Q: The target is a nucleotidyltransferase from Actinomycetota: MTRRRLVLAEHRDAIVDIVRRHHGVNVSLFGSMARGDDNESSDVDLLVEFEPNSSIFDLMDIQESVESLLGISVDVVSVGGLKPRDRHILNEAISFYSDFK

The starting design is a 78-residue minibinder: QWKPPPAFGRPPRFHVDPPVVDENGQPLTLVAQRDKRDARRRYYFYLETDDDNARAILDASGQPLVLTKEEARRYLNQ

Structure prediction before any mutation:
């Protein structure tokens, strides 16, 4: 587990709280950090399932708040925004309620 | 034919509420693509079909819509 992934695990509860405050019901890690091939410049890639009637501002708020918390660039993708070409994200995603290791 | 700037990573996509549909009733997804190099945290806002056809959202001057989060709240009436 890289140092950046360890920092994520340390902040797991805070990230989940941020997501819940912005109408998210589930959050998962995907991308290089989920695959274990991240490096010191890797972004944090979060997959979020939102409540009905959420807005684009909920995602933007999550992105900005988690970036401020970690000091690491964050991308947030909503489950409802996934396209067929993105299905690999579902295969690699690791729920924040599961062990990242 | 307008194209969004190249994305570095996976730009966020959101369901639109209330839904926006094209002329055939096909739902459009709102994309807020951030330039990660831009310290002002500006976002390109555009619409996409399920088959990745991008449609620009234009400002009053006819240019692609680029806003900070705070500007977007005022512009889109939260």
């Amino acid at each position: 587990m890289t140092r950046r992934r360890l920092v994520l695990a340390e902040h797991r509860d805070a990230i989940v709280d941020i997501v819940r405050r912005h109408h998210g019901v589930n959050v998962s890690l995907f991308g290089s950090m989920a695959r274990g091939d991240d490096n010191e410049s890797s972004d944090v890639d979060l997959l979020v399932e939102f409540e009905p009637n959420s807005s684009i501002f909920d995602l933007m708020d999550i992105q900005e708040s988690v970036e401020s918390l970690l000091g690491i660039s964050v991308d947030v993708v909503s489950v409802g925004g996934l396209k067929p070409r993105d299905r690999h994200i579902l295969n690699e995603a690791i729920s924040f309620y599961s062990d990242f290791k | 034919q307008w194209k969004p700037p190249p994305a570095f990573g996976r730009p966020p996509r959101f369901h639109v509420d209330p839904p926006v549909v094209d002329e055939n009733g096909q739902p459009l997804t709102l994309v807020a693509q951030r330039d990660k190099r831009d310290a002002r945290r500006r976002y390109y806002f555009y619409l996409e079909t399920d088959d990745d056809n991008a449609r620009a959202i234009l400002d009053a001057s006819g240019q692609p819509l680029v806003l900070t989060k705070e500007e977007a709240r005022r512009y889109l009436n939260q």

Where do they meet?

A: The binder covers a target helix bearing hydrophobic I56, F57, L59 and M60, followed by acidic D61, E64 and E67. It also reaches the target's strand around S78 and its basic K83 and R85. All structures and binding effects here are computed, not measured.

Q: How does F14Q stack up against the parent sequence, meaning the best design so far?

A: Roughly level in predicted binding. In the binder's first strand, F14 rests against target I56 and L59. Glutamine gives up L59 but keeps I56 and hydrogen-bonds to its backbone, which may compensate. A tie leaves the parent sequence unchanged.

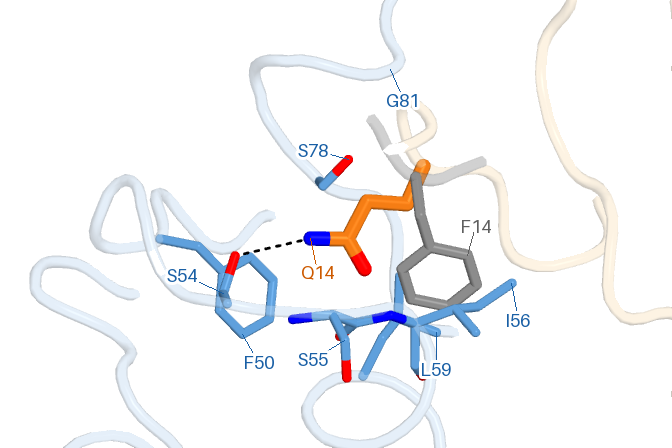
F14Q near target I56 and L59, with the old side chain gray, the new one orange and target residues blue. Each close-up shows one of several predicted models, with close polar atoms joined by dashes; the text counts only contacts that most of the models share.

Q: What does R41F do to binding?

A: Decline, and a large one is predicted. The binder's loop arginine lies against target E64, whereas the variant cannot be placed reliably. Phenylalanine probably suits this acidic patch poorly, and R41 stays.

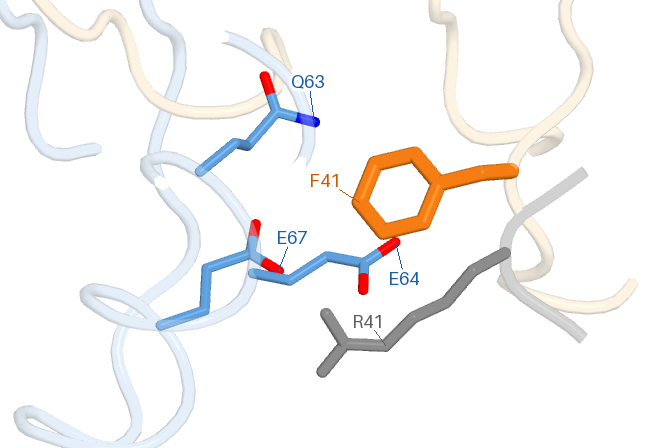
R41F, overlaid on the earlier pose, near target Q63, E64 and E67.

Q: How would R73K change engagement with the target?

A: Modelled engagement is about the same. From the binder's helix, lysine still touches target F57 but loses arginine's salt bridge to D61. Keeping a positive charge nearby may be enough.

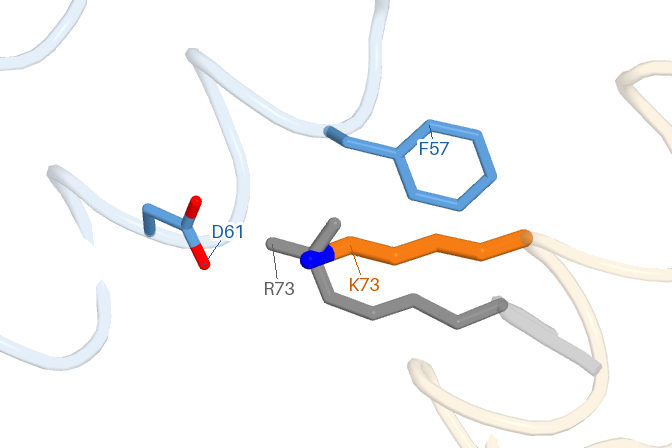
R73K beside target F57 and D61.

Q: Is K36N/F45R a stronger binder, a weaker one, or no different?

A: Much weaker by prediction, with no dependable pose, so it is dropped. The binder's loop K36 had paired with target D43 and D75, and third-strand F45 had covered M60. Lost salt bridges or a charge against a hydrophobic surface could be responsible, but this trial cannot separate them.

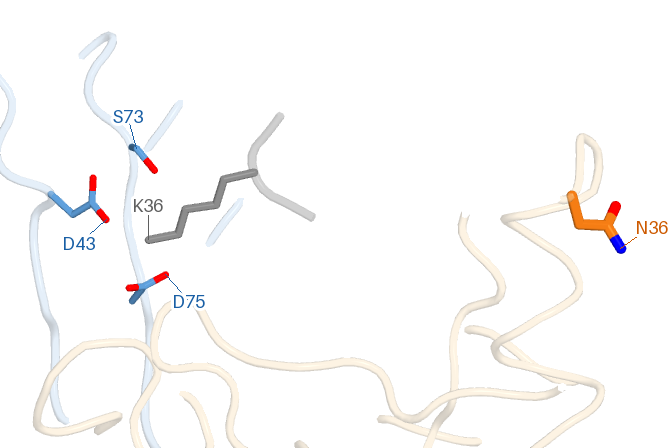
K36N, overlaid on the earlier pose, near target D43 and D75.

Q: Does A72G sacrifice binding strength?

A: No, predicted strength improves greatly. The binder's helical alanine presses on target F57, which glycine only grazes. Binder F45 now reaches F57, and binder P12 reaches I56 and M60, although salt bridges to target E67 and D43 disappear. Removing the methyl group may let the hydrophobic surfaces settle together. A72G joins the parent sequence.

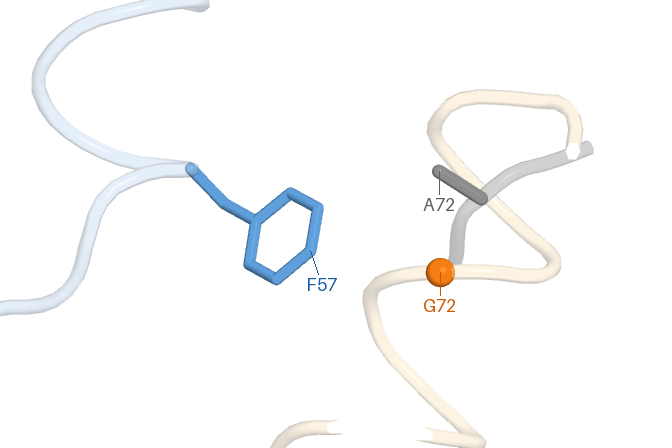
A72G beside target F57.

Q: Imagine adding only G9L. How would affinity compare?

A: Predicted affinity is lower, so G9 stays. This binder loop glycine skims target D75, and leucine merely skims D43 and S73. The contacts do not explain the loss, though the loop may need glycine's flexibility.

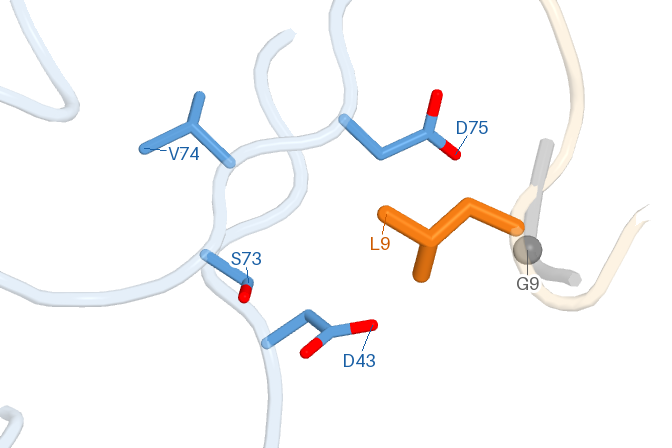
G9L near target D43, S73 and D75.

Q: Where does R73M stand against the parent sequence?

A: Behind it in computed binding, and it is set aside. Methionine keeps the contact with target F57 but cannot form a salt bridge with D61. Since lysine is tolerated, positive charge seems to be what matters.

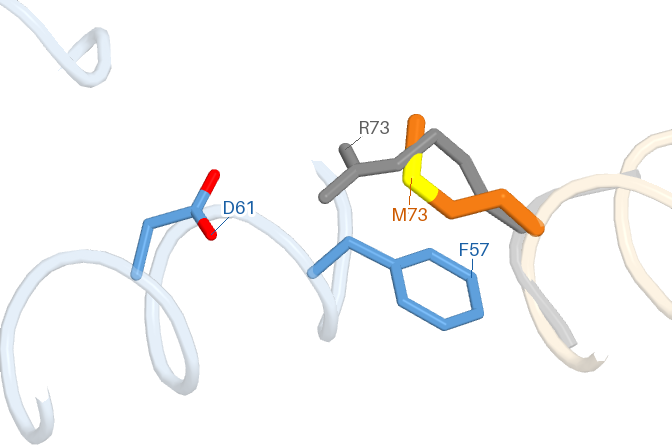
R73M beside target F57 and D61.

Q: What is the binding consequence of D50E, in brief?

A: Essentially none is predicted. The binder loop gains a contact with target P84 and keeps its hydrogen bond to R85. That bond uses the binder's backbone, so side-chain length may matter little.

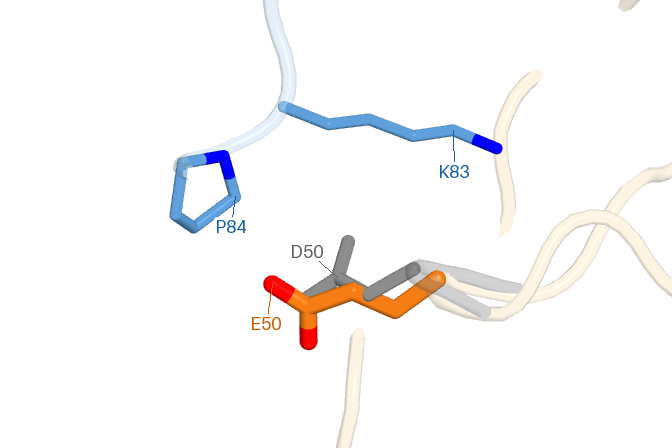
D50E near target K83 and P84.

Q: What does P12F do to engagement?

A: It strengthens predicted engagement. In the binder's first strand, phenylalanine keeps proline's contacts with target I56, L59 and M60 and adds Q63, while binder F45 gains M60. A larger hydrophobic side chain plausibly covers this helix face better. P12F is carried forward.

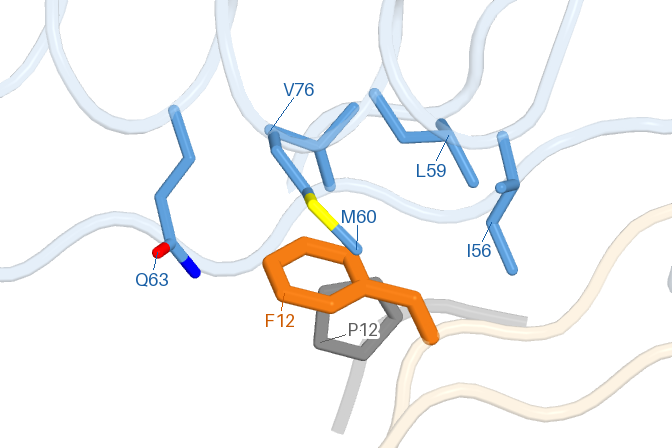
P12F among target I56, L59, M60 and Q63.

Q: Would you sort H15P/R73K as stronger, weaker or no change?

A: No change, as modelled. Proline in the binder loop touches target G80 as histidine does, and lysine holds both target F57 and, this time, the D61 salt bridge. Neither mutation is adopted from this trial.

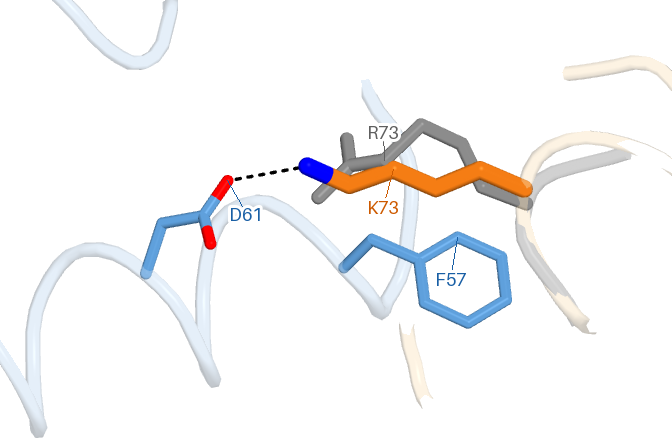
R73K next to target F57 and D61.

Q: Does D50N cost any binding strength?

A: No, predicted strength is preserved. Asparagine retains the contact with target P84 and the backbone hydrogen bond to R85, suggesting that the binder's negative charge here is dispensable.

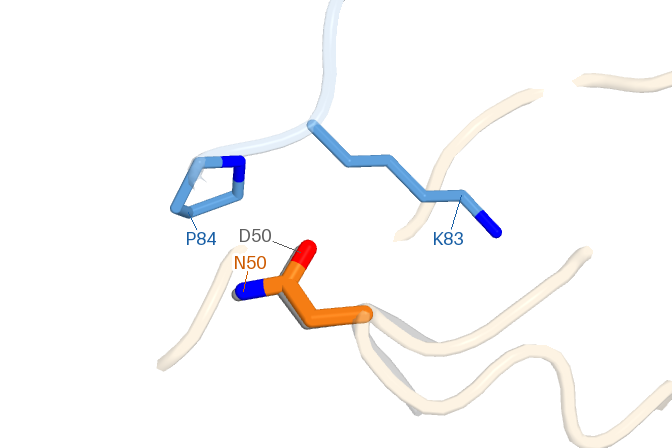
D50N near target K83 and P84.

Q: Suppose a variant differs from the parent sequence only by H15P/T29Y. What happens to affinity?

A: It is expected to rise. Binder P15 still touches target G80, while second-strand Y29 sits against G81, which threonine hardly reaches. Binder R13 gains a hydrogen bond to the G81 backbone, though binder T49 loses one to target K83. The earlier tie involving H15P points toward tyrosine, but neither mutation is tested alone. Both join the parent sequence.

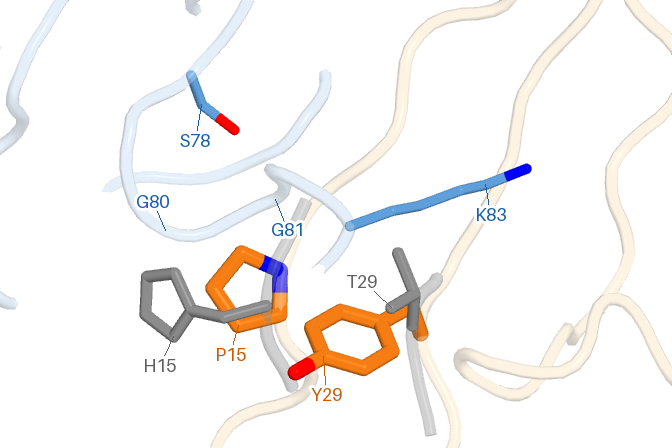
H15P/T29Y near target G80, G81 and K83.

Q: How does F12W compare with that parent sequence?

A: About level in predicted binding. Tryptophan covers the same residues and adds a hydrogen bond to target Q63. That may be offset as binder R41 and F45 lose their respective contacts with target E67 and M60.

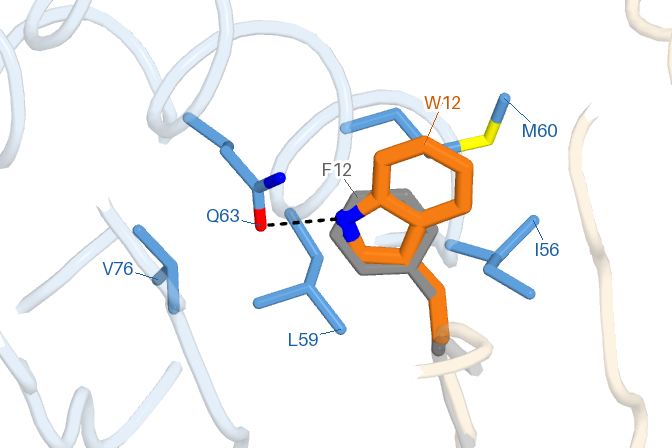
F12W among target I56, L59, M60 and Q63.

Q: Can you sum up the effect of R10W?

A: Negligible, by prediction. The binder's loop arginine touches only target V77, and tryptophan adds F30, D75 and D86, while binder R41 loses its salt bridge to E67. The wider contact brings no clear benefit.

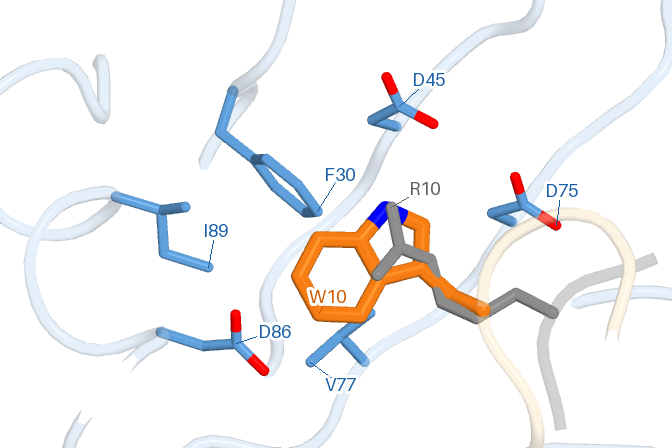
R10W near target F30, D75, V77 and D86.

Q: Would R10M alter engagement?

A: Computed engagement hardly moves. Methionine trades target V77 for D75. With such different side chains performing alike, this binder position probably contributes little.

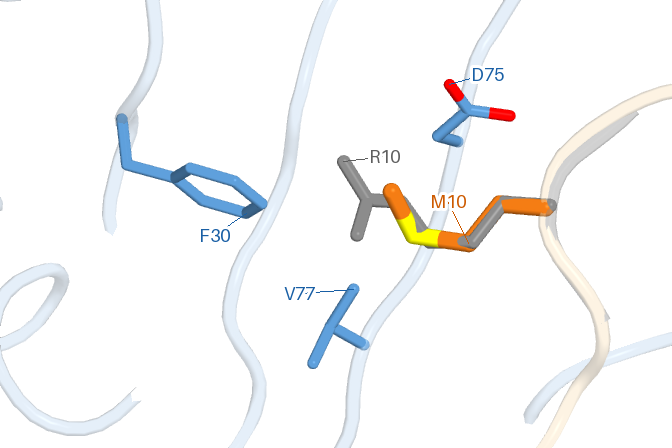
R10M near target F30, D75 and V77.

Q: Which bin does Y43H fall into: stronger, weaker or unchanged?

A: Unchanged, in the predictions. On the binder's third strand, histidine lies against target M60 as tyrosine does, so a smaller ring seems adequate. Binder R41 loses its salt bridges to target E64 and E67 without evident cost, so those bridges alone are unlikely to explain the R41F result.

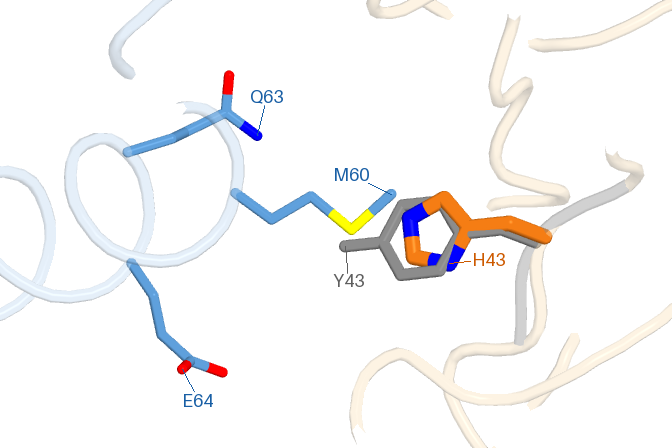
Y43H near target M60, Q63 and E64.

Q: Does F12L give up binding strength?

A: No, modelled strength holds. Leucine loses target Q63 but keeps I56, L59 and M60, suggesting that hydrophobic bulk suffices without an aromatic ring. The parent sequence keeps F12.

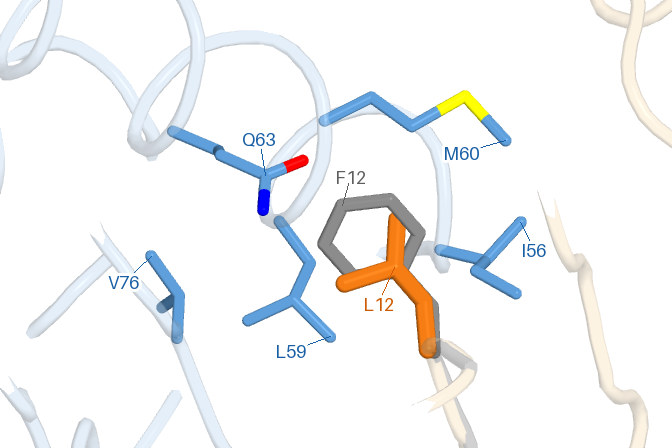
F12L among target I56, L59, M60 and Q63.

Q: How would affinity compare with F12L/D50N together?

A: Predicted affinity is comparable, so the parent sequence stands. Leucine again covers target I56, L59 and M60, and asparagine keeps aspartate's contact with P84. The mutations appear as tolerable together as apart.

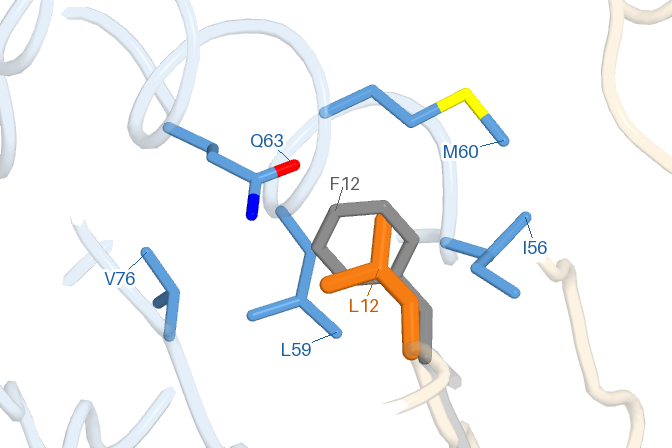
F12L near target I56, L59, M60 and V76.

Q: Which design ranks best overall?

A: The one carrying P12F/H15P/T29Y/A72G, predicted to bind far better than the start, with a confidently modelled interface: QWKPPPAFGRPFRFPVDPPVVDENGQPLYLVAQRDKRDARRRYYFYLETDDDNARAILDASGQPLVLTKEEGRRYLNQ

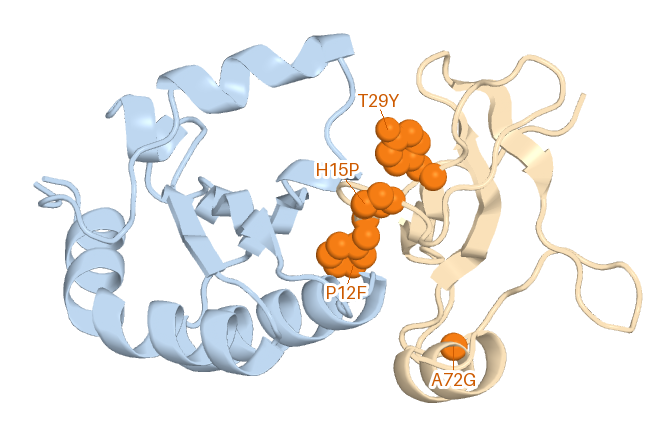
The final complex, with the target pale blue, the binder pale orange and side chains that differ from the start as orange spheres.

Q: What does this target want from a binder?

A: The predictions favor close hydrophobic coverage of target I56, F57, L59 and M60. On the binder, that means phenylalanine, leucine or tryptophan at 12 and glycine at 72, supported by F14, Y43, F45 and L76, although glutamine at 14 and histidine at 43 are tolerated. They also favor binder P15 and Y29 together against target G80 and G81.

Around that core, the modelled charges are complementary. Binder R41, K69 and a positive residue at 73 face the target's acidic helix residues, while binder E48 and D52 meet its basic K83 and R85 patch, though positions 48, 52 and 69 are untested. Binder positions 10 and 50 are permissive. The predictions argue against leucine at 9, phenylalanine at 41, uncharged methionine at 73 and the K36N/F45R pair.